The most distinctive feature of this site is an acidic side chain, a glutamate on a target strand, with mostly greasy and aromatic neighbors around it. The target is COG2929, a protein from a hydrothermal vent metagenome, and the binder is a nanobody.

Target sequence: MDFEWDENKNKENIKNRNLDFKDVIPVFFDKNAVSYEDDRFHYPDGQRIIIIGESNNRLLYVAYAEIAEGKIIRIISARKAVKQDIQRYQRGY
Starting nanobody: EVQLVESGGGLVQAGGSLRLSCVASGIGARLYWAAWYRQPPGNERDWVATIVASVTNYADSVKGRFTVSRDNAKNTLYLQMNSLEPEDTATYYCWDNTRRIWGQGTLVTVSS

In silico complex, binder last:
């Protein structure tokens, strides 16, 4: 098992965005996905990373962190990609 | 600034094995999303393998022969290459997708 998340955060994500974290997982298998560090805020328990990639014919924007010394991906939030995210994905950067 | 340095390339006979290393150095040099690419002589740079945490993906041409792994304590990405073929001859590059940084490359030559 390589993924985890806070179930209350997932419930909020489902309610507010109609997007279950279980359906986000394929993004991490998209070889064309792009990533960058999320430096907007200081996070005392680790660096958050943004990944933009495809799941079930949808392009998603996902915030995650690595935990357990890089063995587990913790999904923090997810949403549909917006125009700027789509452009990053199409360019590859 | 983070820098990537590959090592472990060389001349090997077909059927042989090599292990490549890519060391990330500098402040904050943690590899989150990393990949190996290769550039055969006279050709474009081709994707080989990607690792994100424990999730790995491979190009079809190397599946079952190559293994990518990561040692976070050493900020090091590895590529174990087994059952090497002459078609694997290329300069191999480490790619940090998160920071958009390439290494300098390490040459692998596979002779028949």
């Amino acid at each position: 098992m390589d993924f985890e998340w806070d179930e209350n955060k997932n419930k909020e994500n489902i309610k507010n965005r109609n997007l279950d974290f279980k359906d986000v997982i394929p993004v991490f298998f998209d070889k064309n996905a792009v990533s960058y560090e999320d430096d907007r805020f200081h996070y005392p328990d680790g660096q958050r990373i943004i990944i933009i990639g495809e799941s079930n014919n949808r392009l998603l924007y996902v915030a995650y962190a690595e935990i357990a010394e890089g063995k587990i991906i913790r999904i923090i939030s997810a949403r549909k990609a917006v125009k700027q995210d789509i452009q990053r994905y199409q360019r590859g950067y | 600034e983070v820098q990537l340095v590959e090592s472990g390339g060389g001349l090997v006979q077909a059927g042989g094995s090599l292990r490549l290393s890519c060391v990330a150095s500098g402040i904050g040099a943690r590899l989150y999303w990393a990949a190996w690419y290769r550039q055969p002589p006279g050709n474009e740079r081709d994707w080989v393998a990607t690792i994100v945490a424990s999730v790995t993906n491979y190009a079809d041409s190397v599946k079952g022969r190559f293994t990518v792994s990561r040692d976070n304590a050493k900020n090091t990405l590895y590529l174990q290459m087994n059952s090497l073929e002459p078609e694997d001859t290329a300069t191999y590059y480490c790619w940090d997708n998160t920071r958009r940084i390439w290494g300098q490359g390490t040459l692998v030559t596979v002779s028949s």

Numbering is sequential along each chain. The glutamate is the target's Glu66. In the starting design, the binder's Tyr32 and Ala53 lie against it and Arg70 forms a salt bridge with it. Nearby, binder loop CDR2 meets the target's Phe3 and Phe29, while CDR3 meets Ser35, Tyr36, Glu37 and Tyr93. Both the structures and the outcomes here are computed, not measured: models build each interface, and predicted binding is judged from them.

Problem: The starting design is the first template. What does p.Tyr32Trp/p.Ser54Asp/p.Val55Ala do, with one mutation in CDR1 and two in CDR2?

Solution: It is a far poorer predicted binder, so the template stays. Tyr32 covers the target's Gln47, Ile49 and Glu66; Ser54 hydrogen-bonds to Asp2 and to the backbone of Lys71; Val55 sits against Phe3 and Phe29. The variant has no reliable modelled placement. Asp54 may be repelled by the target's Asp2, but the three mutations cannot be separated.

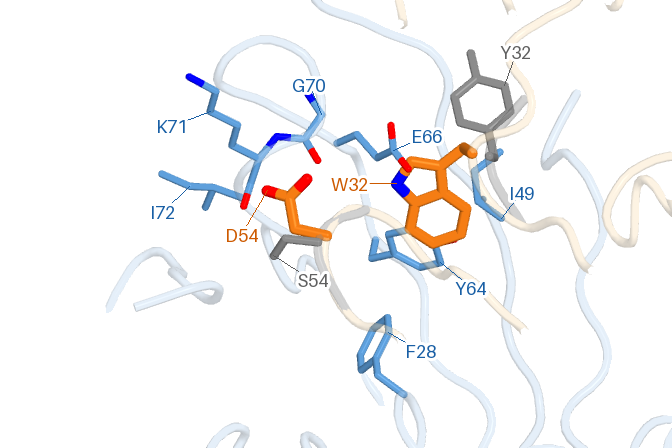
Close-up of p.Tyr32Trp/p.Ser54Asp laid onto the earlier pose, with old side chains gray, new ones orange and target residues, including Glu66 and Lys71, blue. These views use one predicted model apiece and draw its polar contacts as dashes; the discussion ignores those that don't recur across predictions.

Problem: What follows from p.Ala29Ser/p.Ser54Gly/p.Thr98Val, spread over CDR1, CDR2 and CDR3?

Solution: Computed binding goes up, and this becomes the template. Residue 29 has no lasting target contact either way. Gly54 gives up the serine's bonds but pairs backbone to backbone with the target's Lys71. Val98 loses a hydrogen bond to Ser35 and rests on Tyr36 and Glu37. Valine's greasy surface may suit Tyr36 better, though the gain belongs to the set.

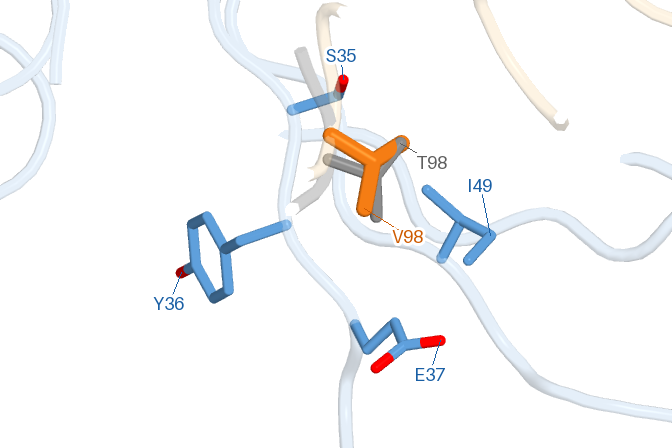
Close-up of p.Thr98Val with the target's Ser35, Tyr36, Glu37 and Ile49.

Problem: How does the template respond to p.Tyr32Leu/p.Ala53Leu/p.Asn57Ile, all swaps to greasy side chains?

Solution: The set is expected to hurt badly, and it is dropped. Tyr32 covers Gln47, Ile49 and Glu66; Ala53 bonds to Glu66 through its own backbone and touches Ile73; Asn57 lies on Phe29. None of these contacts can be trusted in the new model. Leucine may be too large for the place of Ala53, but no single mutation is proven responsible.

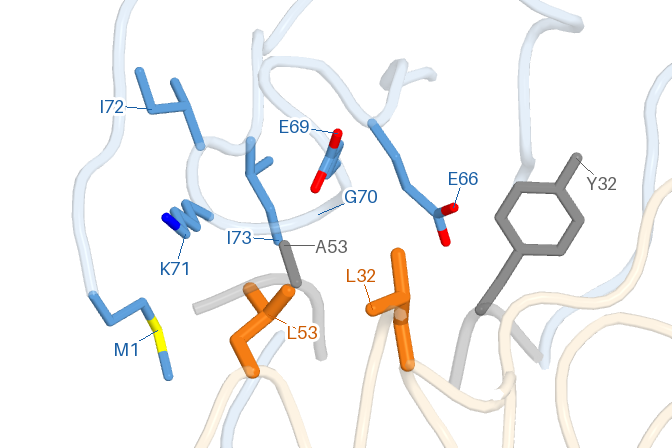
Close-up of p.Ala53Leu/p.Tyr32Leu with target residues including Glu66, Lys71 and Ile73.

Problem: What does p.Leu31Tyr, a lone mutation in CDR1, do?

Solution: Computed binding goes down sharply, and the template is kept. Leu31 only grazes the target's Glu66, and the tyrosine variant yields no dependable pose. So slight a contact does not explain so large a loss.

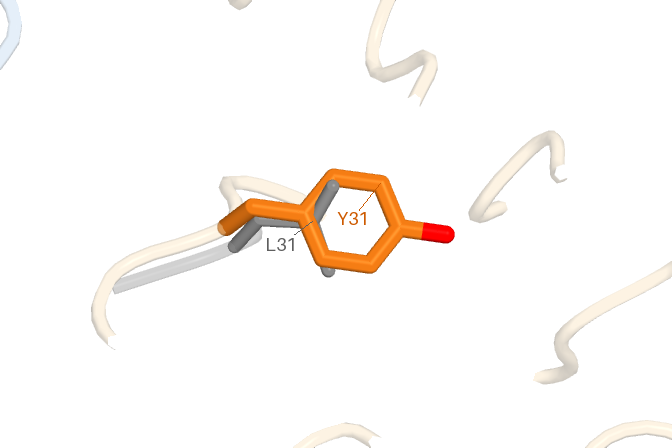
Close-up of p.Leu31Tyr, with no target residue close enough to be drawn.

Problem: What is the effect of p.Trp33Tyr/p.Asn57Asp, in CDR1 and CDR2?

Solution: This is a better predicted binder and the new template. Trp33 lies against the target's Phe28, Ala33 and Ile51. Tyr33 keeps Ile51 and adds a side-chain hydrogen bond to the backbone of Asp30, while residue 57 stays on Phe29. The backbone bond from Ala53 to Glu66 disappears. Tyrosine's polar hydroxyl may account for some of the gain, but the pair is not separated.

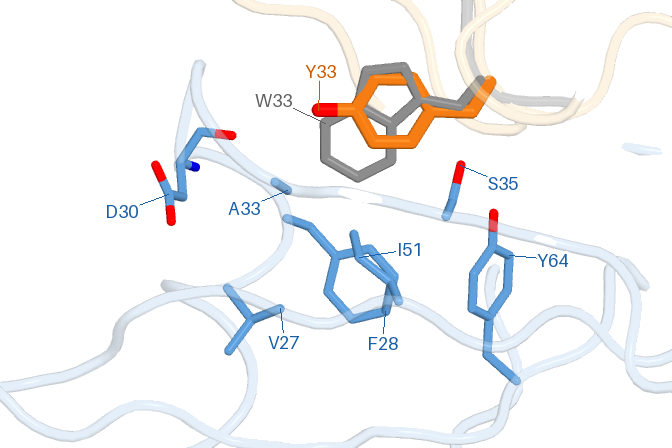
Close-up of p.Trp33Tyr with target residues including Phe28, Asp30, Ala33 and Ile51.

Problem: Does p.Gly54Tyr/p.Asp57Thr/p.Asn97His, two CDR2 mutations and one in CDR3, change the prediction?

Solution: Yes, for much the worse; the template is unchanged. Gly54 pairs through its backbone with the target's Gly70 and Lys71, Asp57 touches Phe29, and the side chain of Asn97 bonds to Ser35 and to the backbone of Ala33 and Ser35. No convincing arrangement replaces these. A bulky tyrosine may crowd the spot where glycine fits, though the other two changes could also matter.

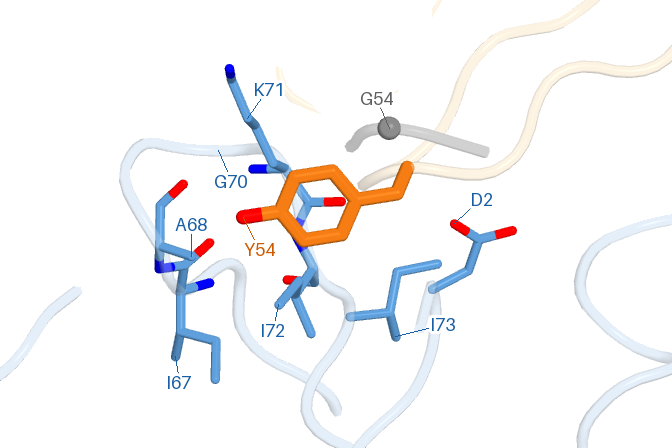
Close-up of p.Gly54Tyr laid onto the earlier pose, with target residues including Asp2, Gly70 and Lys71.

Problem: What happens with p.Ala34Thr, alone in CDR1?

Solution: The mutation is expected to help, and it joins the template. Neither alanine nor threonine holds a steady target contact. Elsewhere, Ala53 regains its backbone bond to Glu66, while Arg70 and Asn72 lose side-chain bonds to the backbone of Gly70 and Glu69. Being alone, the mutation earns the gain, but the contacts do not show why.

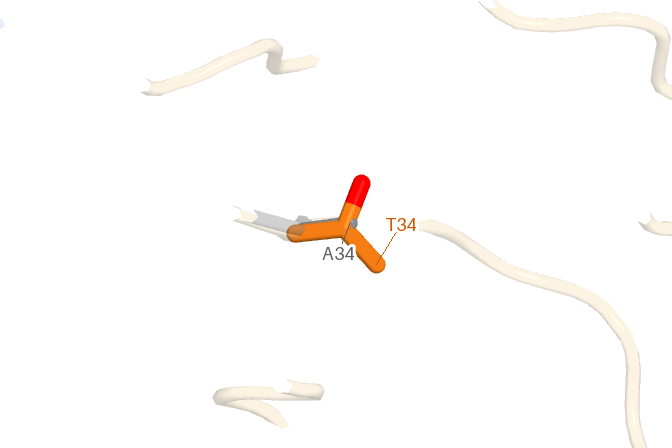
Close-up of p.Ala34Thr, with no target residue close enough to be drawn.

Problem: How does p.Arg30Trp/p.Thr56Met/p.Arg100Ser, one mutation in each CDR, fare?

Solution: It is a poorer predicted binder, so the template holds. Trp30 loses Arg30's salt bridge with Glu66. Residue 56 grazes Phe29 before and after. Arg100 bonds to the backbone of Gly92 and lies on Tyr93, whereas Ser100 only brushes Tyr93. A gained bond from Asn72 to the backbone of Glu69 does not offset this. Loss of positive charge beside Glu66 is a likely factor, but not an isolated one.

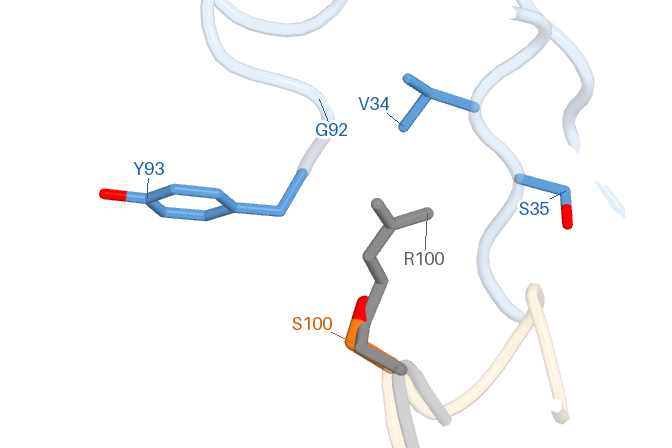
Close-up of p.Arg100Ser with the target's Val34, Ser35, Gly92 and Tyr93.

Problem: What does p.Ala53His/p.Asn97Leu/p.Arg100Met do to CDR2 and CDR3?

Solution: Computed binding falls steeply, and nothing is carried forward. At stake are Ala53's contacts with Glu66 and Ile73, Asn97's bonds to Ala33 and Ser35, and Arg100's hold on Gly92 and Tyr93. The model finds no credible replacement. Leucine's side chain cannot form hydrogen bonds as asparagine's does, which may contribute to the shared loss.

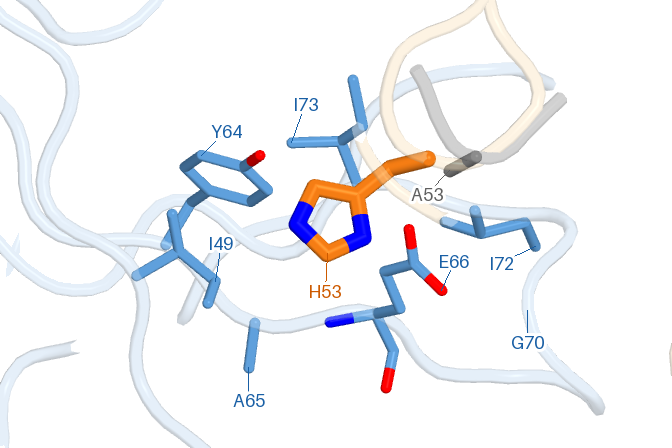
Close-up of p.Ala53His laid onto the earlier pose, with target residues including Tyr64, Glu66 and Ile73.

Problem: What is predicted for p.Tyr32Leu/p.Asp57Thr, in CDR1 and CDR2?

Solution: A much poorer binder is predicted, and the template survives. Leu32 keeps Ile49 but loses Gln47 and Glu66, while Thr57 still touches Phe29. Tyr33 also leaves the target's Ala33, and Asn72 gains a bond to the backbone of Glu69. Losing the tyrosine's broad ring is the more visible change, yet the pair shares the result.

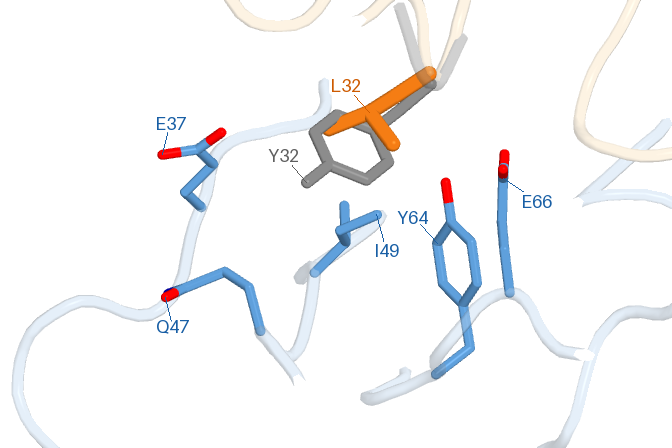
Close-up of p.Tyr32Leu with the target's Glu37, Gln47, Ile49, Tyr64 and Glu66.

Problem: Can the template take p.Leu31Pro/p.Gly54Leu, in CDR1 and CDR2?

Solution: The prediction says no: the pair is expected to hurt greatly and is set aside. Pro31 loses a marginal touch on Glu66. Leu54 rests on Lys71 but no longer makes glycine's backbone pairing with it. Greasy contact with a charged lysine may be a poor exchange for that bond, although proline's share is unknown.

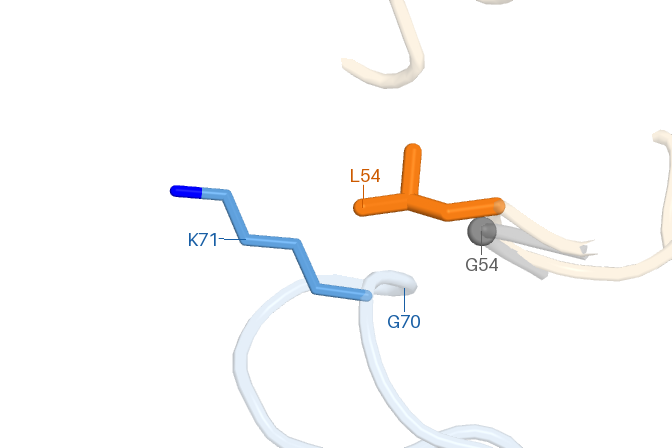
Close-up of p.Gly54Leu with the target's Gly70 and Lys71.

Problem: What comes of p.Ala53Gln/p.Asp57Glu, which lengthens two CDR2 side chains?

Solution: Computed binding drops heavily, and the template remains. Ala53 bonds by its backbone to Glu66 and touches Ile73; Asp57 lies on Phe29. The variant's contacts cannot be read with confidence. Extra length may be hard to fit at either position, and the result does not say which matters more.

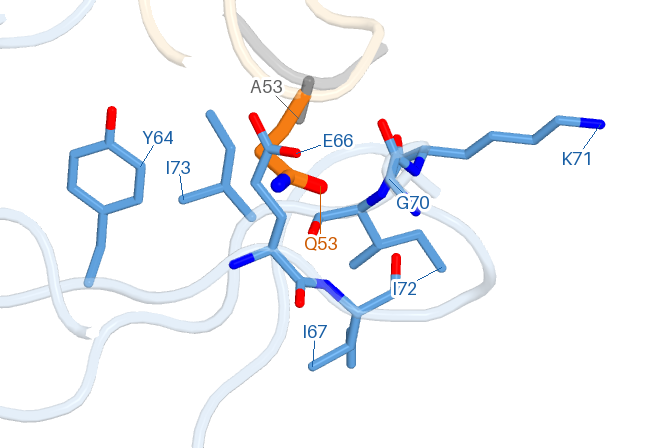
Close-up of p.Ala53Gln laid onto the earlier pose, with target residues including Glu66, Lys71 and Ile73.

Problem: What does p.Tyr32Arg alone do beside the acidic Glu66?

Solution: It is a poorer predicted binder, and tyrosine stays. Arg32 forms salt bridges with Glu37 and Glu66 and still touches Gln47 and Ile49. But Arg30 loses its own salt bridge with Glu66, Tyr33 leaves Ala33, and Ala53 loses its backbone bond. The added charge seems not to repay the loss of the aromatic ring and these neighboring contacts.

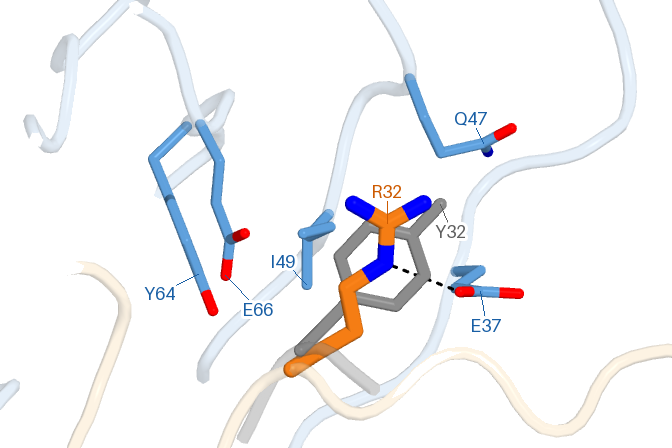
Close-up of p.Tyr32Arg with the target's Glu37, Gln47, Ile49, Tyr64 and Glu66.

Problem: How does p.Val52Tyr, alone in CDR2, perform?

Solution: It is expected to hurt severely, so valine is retained. Val52 nestles against the target's Tyr64 and Ile73, and the tyrosine variant gives no trustworthy pose. The much larger side chain probably does not fit there.

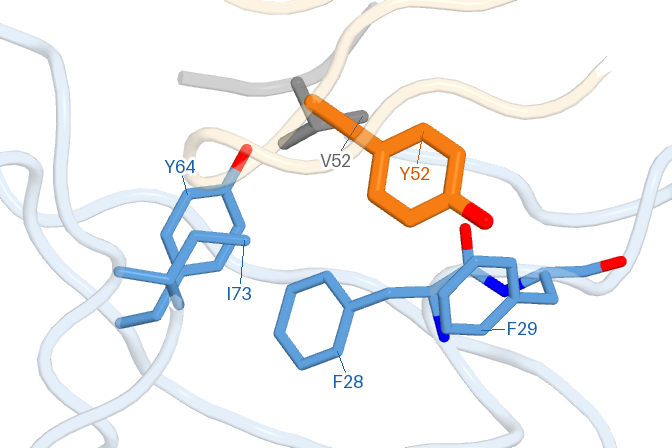
Close-up of p.Val52Tyr laid onto the earlier pose, with the target's Phe28, Phe29, Tyr64 and Ile73.

Problem: What if residue 32 becomes small and polar, as p.Tyr32Ser?

Solution: Computed binding goes down, and the template is again unchanged. Ser32 hydrogen-bonds to Glu66 but gives up Gln47 and Ile49, and Arg30's salt bridge with Glu66 is lost. Ala53 gains contact with Lys71 and Ile72, which does not compensate. Serine is probably too small to cover what tyrosine covers.

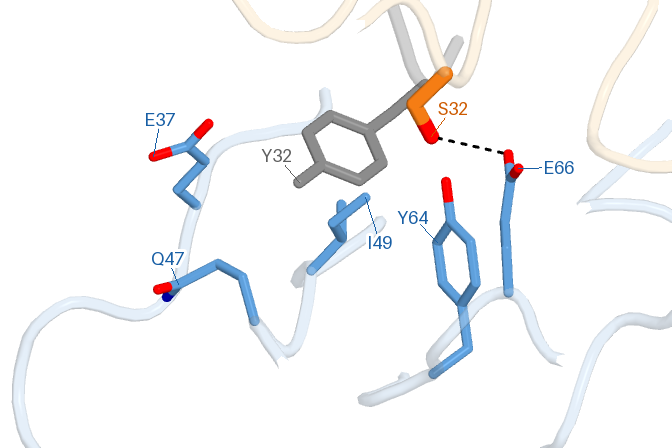
Close-up of p.Tyr32Ser with the target's Glu37, Gln47, Ile49, Tyr64 and Glu66.

Problem: What does p.Tyr32Thr/p.Gly54Ala/p.Arg100Met do across the three loops?

Solution: It is a far poorer predicted binder and is not adopted. Thr32 keeps only Glu66; Ala54 touches Lys71 without the backbone pairing; Met100 stays on Tyr93 but loses the bond to the backbone of Gly92. Arg30's salt bridge also goes. Methionine cannot replace arginine's charge or hydrogen bonding, but the blame is shared.

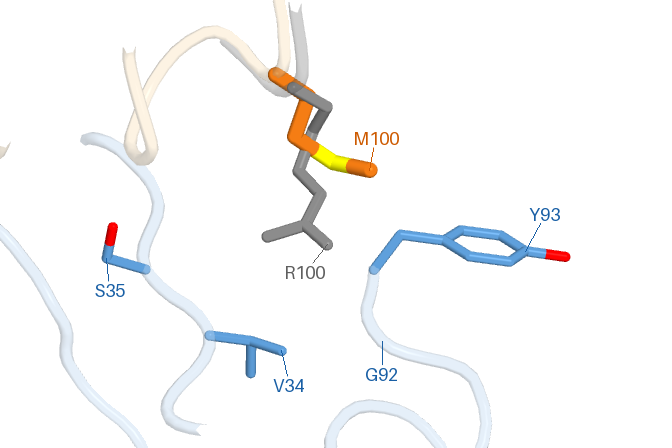
Close-up of p.Arg100Met with the target's Val34, Ser35, Gly92 and Tyr93.

The best design is therefore the template formed at p.Ala34Thr. It carries p.Ala29Ser/p.Trp33Tyr/p.Ala34Thr/p.Ser54Gly/p.Asn57Asp/p.Thr98Val and is a far better predicted binder than the start.

Final nanobody: EVQLVESGGGLVQAGGSLRLSCVASGIGSRLYYTAWYRQPPGNERDWVATIVAGVTDYADSVKGRFTVSRDNAKNTLYLQMNSLEPEDTATYYCWDNVRRIWGQGTLVTVSS

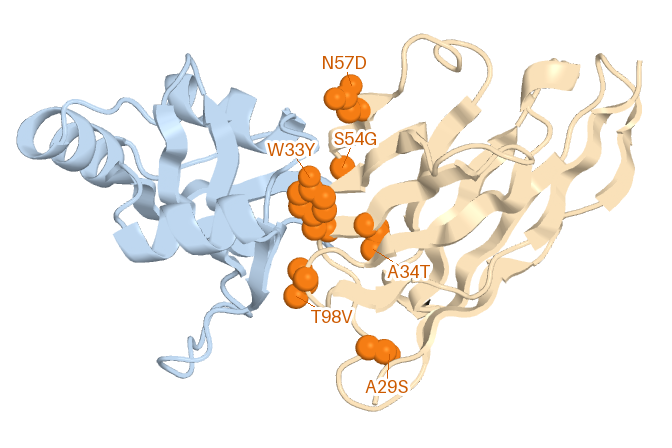
The whole final complex, with the target pale blue, the binder pale orange and the side chains that differ from the start shown as orange spheres.

What does this target want from a binder? The predictions favor an aromatic tyrosine at 32, spread over Gln47, Ile49 and Glu66; arginine and serine each lower predicted binding there on their own. They favor compact CDR2 residues: valine at 52, where tyrosine alone fails, and, less certainly, alanine at 53 and glycine at 54, where every replacement came in a losing group. Tyr33, Asp57 and Val98 arrived in winning groups, so their separate worth is open. Asn97, facing Ser35, and positive charge at Arg30, facing Glu66, and at Arg100, near Tyr93, look worth keeping, though no test isolates them. Thr34 helps without a visible reason, and tyrosine at 31 is best avoided. Above all, the predictions advise against trading the ring at 32 for charge alone, or crowding the close-fitting CDR2.